# Side-chain chemistry of a minibinder against UPF0342 protein Csac_0863

The site on Csac_0863, a UPF0342 protein from Caldicellulosiruptor, posed a problem of mixed chemistry. Its largely helical surface set methionines, leucines and aromatic rings among glutamates, arginines and lysines. A partner for such a surface has to cover nonpolar groups while accommodating charged neighbours that are costly to take out of water.

Target sequence: MRNVYDIAYELANALKESNEFKRFKAAKEKIEKDEKLKQMVMDFKKKQLELEQKRLQGQEVTSSDVYSLQQLYQIISLNPDIEEYLSSEMMLAKILADISKIIAEAVDLKDEMFGLLESK

The binder was a 70-residue miniprotein that met the target with two helices.

Starting binder sequence: SRLLHKYYAVYFQLLNAQDQADAGERDPSVSEEEKRRLASRARSLKAEVADYAVRVADESRRLRNREPPQ

Folding the sequences together gives this model.
Amino acid sequence: MRNVYDIAYELANALKESNEFKRFKAAKEKIEKDEKLKQMVMDFKKKQLELEQKRLQGQEVTSSDVYSLQQLYQIISLNPDIEEYLSSEMMLAKILADISKIIAEAVDLKDEMFGLLESK
Amino acid sequence: SRLLHKYYAVYFQLLNAQDQADAGERDPSVSEEEKRRLASRARSLKAEVADYAVRVADESRRLRNREPPQ
């Protein structure tokens, strides 16, 4: 018997068992065990989010703002554990995006509908 | 990691280009042609960022079995 929610849980379990998720989780845990590395990643991510939110709110994102974010990146990019975290995060994000695209195409949902919901 | 650096380099360019496009929209002395040019550049950089993100993800998967997890 095919129940959409039963299949969704099977997909979630397969994702949890995937090498991609295990690598991301290991990288994240390694960062979180080192309070200094955790804080450095948080500072970079918070600044990145801050600037993206400023743009969405119509506020100016200056060259100085971008330069500050670049400086944070230069520091954290020297650490291979942080590089692995960032790369594995992108790897996992791509898988999730691919799954979302498969579902959207299967039910013929257009980006216009989801775009209206995401246009905040 | 070389692709990761390229991703962030283009990402920072995108942030600056988006600011220039937003500033152009607010400036009444900027022609409609220049506003379109600024928007087009920001859009092109956004596409490049998305492309690099895919490339970083793919490279990470190909390199994942180089060393066992610790």
């Amino acid at each position: 018997m095919r129940n959409v929610y039963d299949i969704a849980y099977e997909l979630a379990n397969a994702l949890k068992e995937s090498n991609e998720f295990k690598r991301f989780k290991a990288a994240k845990e390694k960062i979180e065990k080192d309070e200094k590395l955790k804080q450095m990643v948080m500072d970079f991510k918070k600044k990145q989010l801050e600037l993206e939110q400023k743009r969405l709110q119509g506020q100016e994102v200056t060259s100085s703002d971008v330069y500050s974010l670049q400086q944070l990146y230069q520091i954290i990019s020297l650490n291979p554990d942080i590089e692995e975290y960032l790369s594995s995060e992108m790897m996992l994000a791509k898988i999730l995006a691919d799954i979302s695209k498969i579902i959207a195409e299967a039910v013929d949902l257009k980006d216009e509908m989801f775009g209206l919901l995401e246009s905040k | 990691s070389r692709l990761l650096h390229k991703y962030y380099a283009v990402y920072f360019q995108l942030l600056n280009a988006q600011d220039q496009a937003d500033a152009g929209e607010r400036d009444p002395s900027v022609s409609e042609e220049e506003k379109r040019r600024l928007a087009s550049r920001a859009r092109s950089l956004k596409a490049e960022v998305a492309d690099y993100a895919v490339r970083v993800a793919d490279e990470s998967r190909r390199l994942r079995n180089r060393e066992p997890p610790q």

All structures and binding effects described here came from computation, with nothing measured at the bench. Each mutant was built on the running best and compared with it, and every substitution was in the binder.

## 1. Arginine 61 to methionine and arginine 64 to alanine

Both arginines sat on the binder's second helix. Arg61 formed a salt bridge with target Glu20 and lay against target Met91, while Arg64 rested on target Asn19. For this pair of substitutions, predicted binding to the target was far higher, and the mutant became the running best.

Met61 contacted target Met91, Lys94 and Ile95, and Ala64 fitted against target Asn19, Glu20 and Arg23. Binder Asn65 also gained hydrogen bonds to target Asn19 and Glu20. Methionine may have suited the nonpolar patch, and the small alanine may have let the helix end settle closer, but this mutant alone could not separate the two effects.

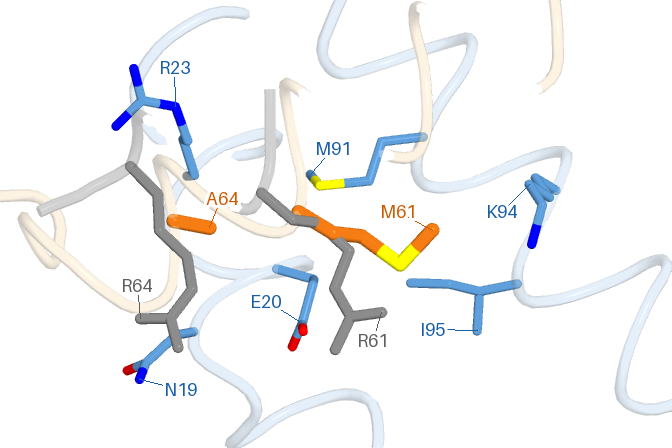
Arginine 61 to methionine and arginine 64 to alanine, with old side chains in gray, new ones in orange, and target Asn19, Glu20, Arg23, Met91, Lys94 and Ile95 in blue. Only one of the repeated predictions is pictured each time, with dashes for its possible hydrogen bonds; the description keeps to bonds found in a majority of the models.

## 2. Histidine 5 to arginine and proline 69 to arginine

His5, on the first helix, hydrogen-bonded to target Tyr73 and Glu83 and touched Ser77. Pro69, in the C-terminal tail, had no lasting target contact. The variant's predicted affinity was similar to that of the running best, and it was not kept.

Arg5 made a salt bridge with target Glu83 in place of the histidine's contacts, and Arg69 found no partner. Elsewhere, binder Asp19 gained a hydrogen bond to the backbone of target Ser63, while binder Phe12 and Asn16 lost touch with target Val66. The gains and losses may have cancelled.

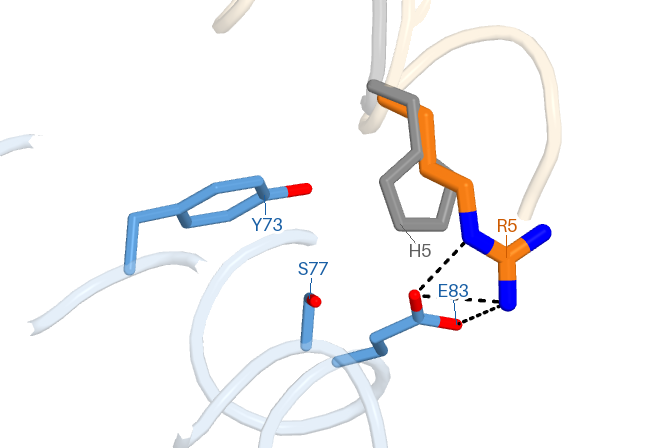
Histidine 5 to arginine, with target Tyr73, Ser77 and Glu83.

## 3. Aspartate 22 to glutamate and glutamate 67 to serine

Asp22, on the first helix, formed a salt bridge with target Arg55, whereas Glu67 in the tail had no regular partner. When these substitutions were introduced, the modelled complex was about as tight as before, and neither was retained.

Glu22 only grazed target Arg55, and Ser67 stayed free. The salt bridge may have been worth little, as is common for ion pairs exposed to water.

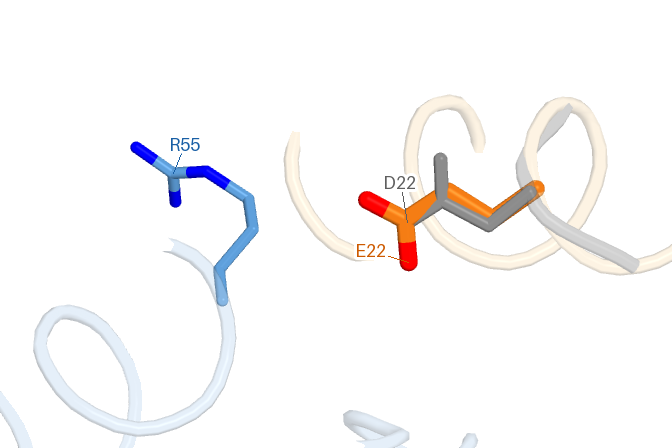
Aspartate 22 to glutamate, with target Arg55.

## 4. Proline 69 to arginine

Pro69, which had no settled target contact in the running best, was here replaced on its own. The predicted grip on the target neither tightened nor loosened, so the proline stayed. Arg69 also made no lasting contact, which probably left its charge little to act on.

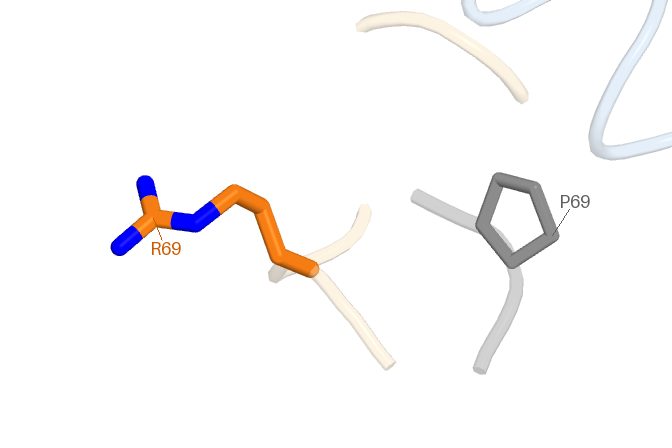
Proline 69 to arginine, with the old binder laid onto the new pose and no target residue close enough to draw.

## 5. Aspartate 19 to glycine

Asp19, on the first helix, held its negative charge close to that of target Glu60. The binder bearing glycine here was predicted to stick to the target better than the running best, and it took over that role.

Gly19 made only a glancing contact with target Val61, so the likely benefit was relief of repulsion between carboxylates. Glycine usually costs a helix some stability, but removing the charge apparently outweighed any such cost.

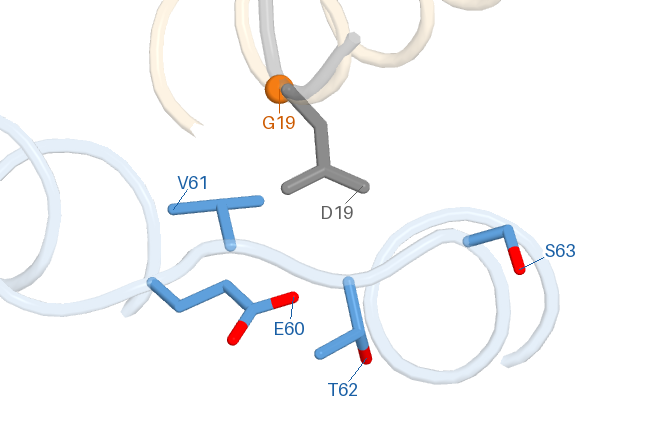
Aspartate 19 to glycine, with target Glu60, Val61, Thr62 and Ser63.

## 6. Tyrosine 8 to arginine and leucine 63 to phenylalanine

Tyr8, on the first helix, nestled against the rings of target Phe44 and Tyr73. Leu63, on the second, just brushed target Arg23. In this binder, the two substitutions greatly reduced predicted binding and were discarded.

The mutant could not be placed reliably on the target, so its contacts were unknown. Putting a charge into an aromatic patch was a plausible cause, although the bulkier Phe63 could also have contributed.

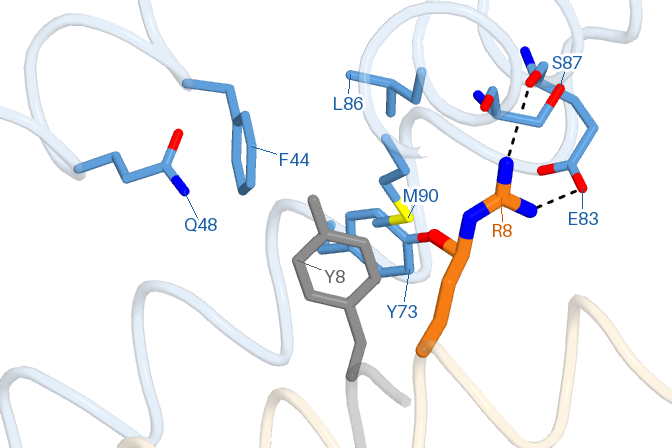
Tyrosine 8 to arginine, with target Phe44, Gln48, Tyr73, Glu83, Leu86, Ser87 and Met90.

## 7. Tyrosine 8 to arginine and asparagine 16 to leucine

Tyr8 lay against target Phe44 and Tyr73, and Asn16, two turns along the same helix, touched target Val66. For this combination, computed binding was lower, and the running best stood.

Arg8 still reached both target rings, and Leu16 met target Ser63 and Val66. Arginine can stack on aromatic rings, but its charged group is expensive to strip of water. Both mutants carrying Arg8 lost ground, which pointed to that residue as a liability, though it was never tested alone.

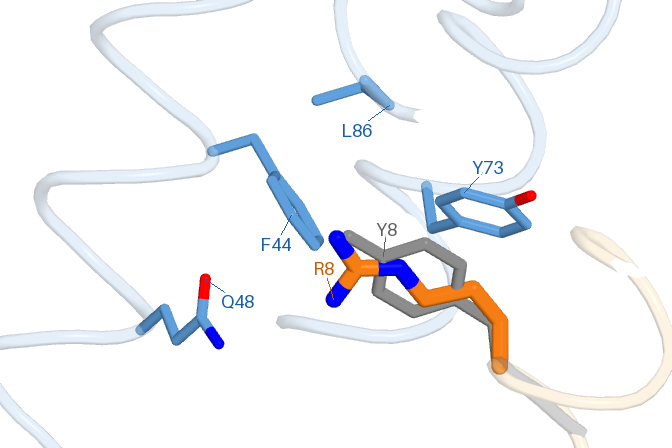
Tyrosine 8 to arginine, with target Phe44, Gln48, Tyr73 and Leu86.

## 8. Phenylalanine 12 to isoleucine and glutamine 18 to threonine

On the first helix, Phe12 spread across target Val66, Leu69, Gln70 and Tyr73, and Gln18 leaned on target Arg55. This variant's predicted affinity fell below that of the running best, and it was dropped.

Ile12 reached only target Gln70, while Thr18 kept the contact with target Arg55. Binder Tyr11 picked up target Leu69. The shorter, branched isoleucine probably could not cover the surface that the flat ring had spanned, but a share of the loss may have belonged to Thr18.

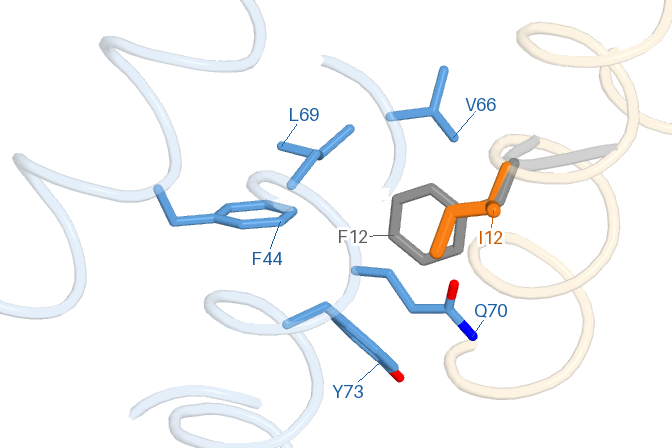
Phenylalanine 12 to isoleucine, with target Phe44, Val66, Leu69, Gln70 and Tyr73.

## 9. Proline 69 to tryptophan

In the model of the current running best, the tail residue Pro69 rested against target Lys22 and Arg23. When tryptophan was introduced, the complex was predicted to be essentially no different in strength, and the substitution was not kept.

Trp69 held no stable contact with the target. The proline's contacts therefore seemed dispensable, and the large ring apparently found no pocket to fill.

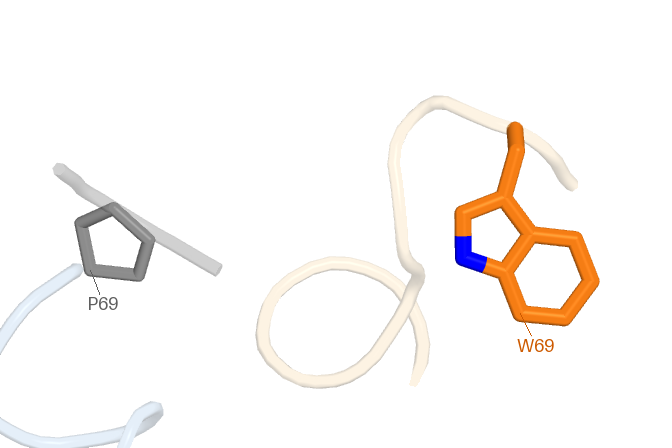
Proline 69 to tryptophan, with the old binder overlaid on the new pose and no target residue near enough to show.

## 10. Arginine 26 to threonine

Arg26, on the first helix, skimmed Gly58 and Glu60 in a target loop. The modelled grip of the threonine variant neither tightened nor loosened, and Arg26 remained. Thr26 had no persistent contact, suggesting that the arginine had added little despite the opposite charge nearby.

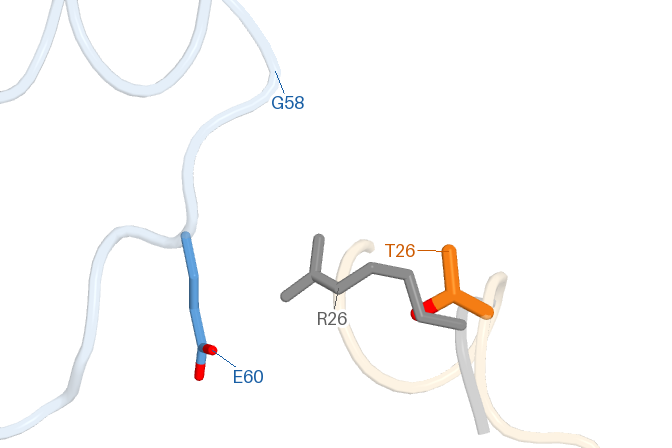
Arginine 26 to threonine, with target Gly58 and Glu60.

## 11. Proline 68 to alanine and proline 69 to arginine

In the tail, Pro68 lay on target Asn19, and Pro69 on target Lys22 and Arg23. The binder bearing both substitutions was expected to stick about as well as the running best, which it did not replace.

Ala68 kept a faint contact with target Asn19, and Arg69 had no steady partner. Neither the stiffness of the prolines nor their packing appeared to matter much.

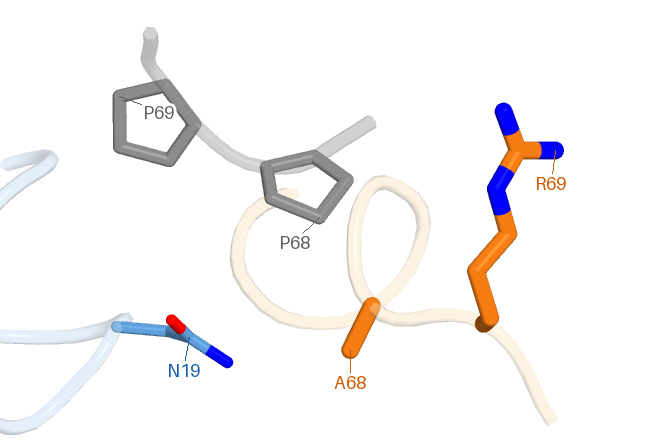
Proline 68 to alanine and proline 69 to arginine, with target Asn19 and the old binder laid onto the new pose.

## 12. Methionine 61 to arginine and proline 69 to serine

Met61, on the second helix, contacted target Met91 and Ile95, and Pro69 touched target Lys22 and Arg23. In this binder, restoring Arg61 alongside Ser69 did not appreciably alter predicted binding, so Met61 and Pro69 were carried forward.

Arg61 regained its salt bridge with target Glu20 and lay against target Met91, while Ser69 was unengaged. Binder Ser60 and Leu63 gained contacts with target Ser87 and Arg23, respectively. Position 61 thus seemed to accept either long side chain. By inference, the large gain in the first mutant owed more to arginine 64 to alanine, although the accompanying serine made the comparison imperfect.

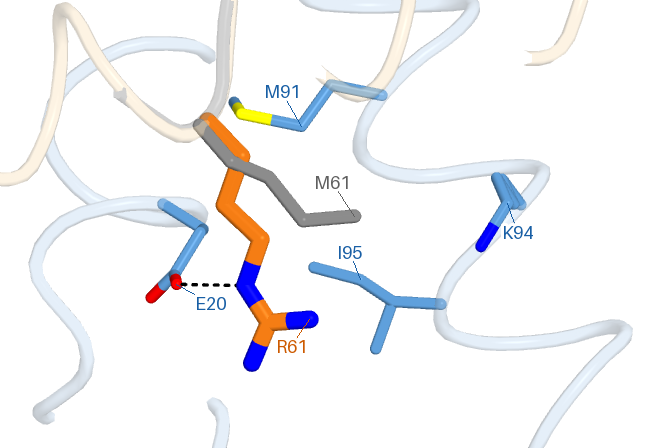
Methionine 61 to arginine, with target Glu20, Met91, Lys94 and Ile95.

## 13. Arginine 26 to histidine

Arg26 lay at the fringe of the interface, in light contact with target Gly58 and Glu60. For the histidine substitution, predicted binding held steady, and the running best was unchanged. Like threonine, His26 made no lasting contact, again suggesting that this position contributed little.

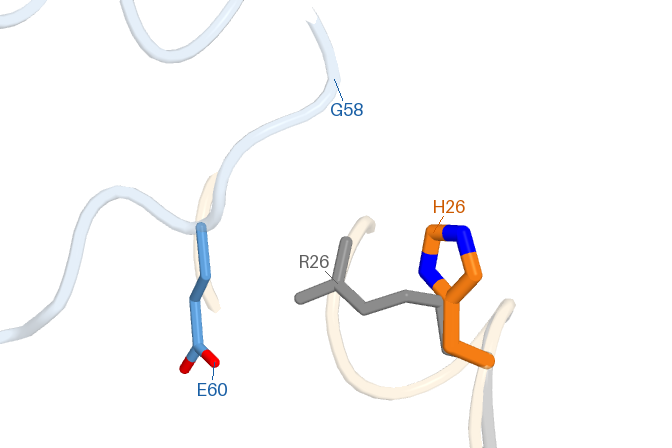
Arginine 26 to histidine, with target Gly58 and Glu60.

## 14. Valine 56 to tyrosine

Val56, on the second helix, sat against target Ser87 and Met90. The tyrosine variant's computed affinity was far lower than that of the running best, and it was rejected.

Tyr56 kept both neighbours and added a hydrogen bond to target Ser87. However, binder His5 lost its hydrogen bond to target Glu83, binder Ala57 parted from target Met91, and binder Met61 from target Ile95. The ring was probably too large for the space and disturbed the seating of both helices, at a cost the new bond could not repay.

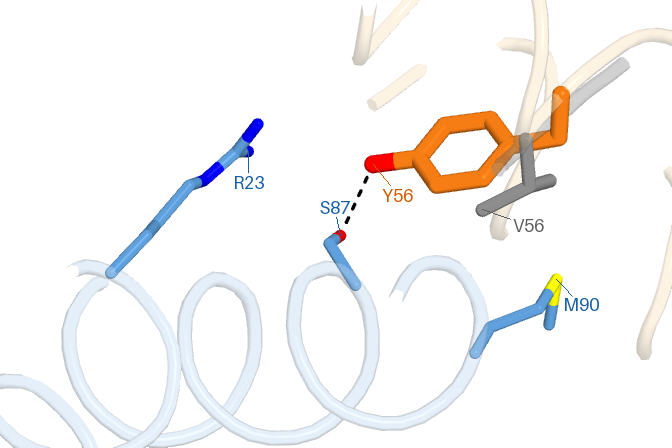
Valine 56 to tyrosine, with target Arg23, Ser87 and Met90.

## 15. Proline 69 to lysine

Pro69 lay beside the positively charged target residues Lys22 and Arg23. With lysine introduced, the modelled complex was about equally tight, and the proline was retained. Lys69 formed no regular contact, and a mobile tail may have let it avoid the like charges.

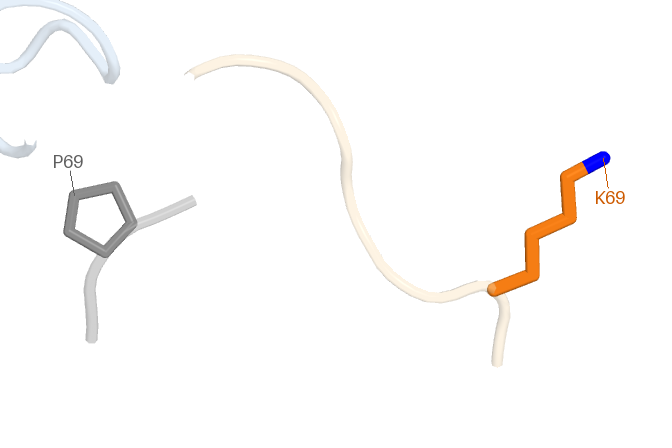
Proline 69 to lysine, with the old binder superimposed on the new pose and no target residue within drawing range.

## 16. Tyrosine 11 to tryptophan

Tyr11, on the first helix, both lay against target Gln48 and hydrogen-bonded to it. The predicted grip of the tryptophan variant loosened, and the tyrosine stayed.

Trp11 touched target Gln48 and Leu69 but lacked the hydrogen bond. The extra nonpolar surface apparently did not make up for the loss of a well-placed polar group.

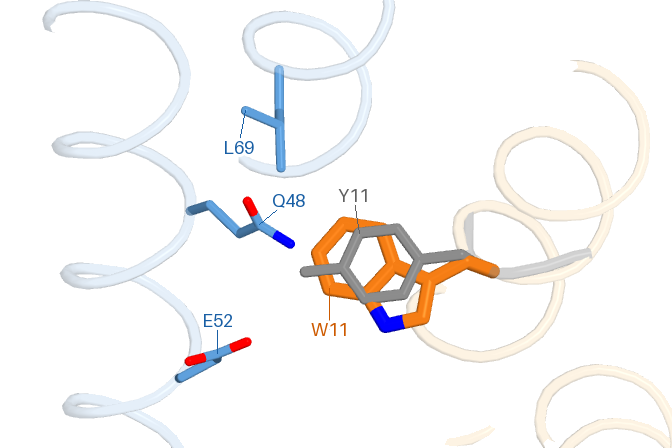
Tyrosine 11 to tryptophan, with target Gln48, Glu52 and Leu69.

## The overall best design

Mutant 5 ranked highest, with a confidently modelled interface and far better predicted binding than the start. It carried aspartate 19 to glycine, arginine 61 to methionine and arginine 64 to alanine.

Final binder sequence: SRLLHKYYAVYFQLLNAQGQADAGERDPSVSEEEKRRLASRARSLKAEVADYAVRVADESMRLANREPPQ

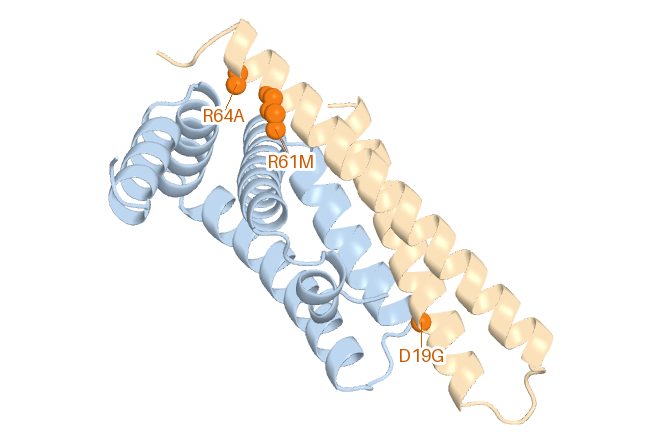
The whole final complex, with the target in pale blue, the binder in pale orange and the side chains that differ from the start as orange spheres.

## What this target wants from a binder

On the binder's first helix, the predictions favored an aromatic face: Tyr8 against target Phe44 and Tyr73, Tyr11 hydrogen-bonded to target Gln48, and Phe12 across target Val66, Leu69, Gln70 and Tyr73. The evidence for positions 8 and 12 came only from paired substitutions. On the second helix, they favored a compact side chain at 56 against target Ser87 and Met90, a long one at 61 over target Met91, and probably a small one at 64, where alanine coincided with hydrogen bonds from binder Asn65 to target Asn19 and Glu20.

Binder positions 5, 22 and 26 and the tail from 67 to 69 tolerated the substitutions tried, without predicted gain. The features to avoid, as modelled, were a negative charge at 19 beside target Glu60, a bulky ring at 56, tryptophan at 11 and, less certainly, arginine at 8 or a smaller branched residue at 12.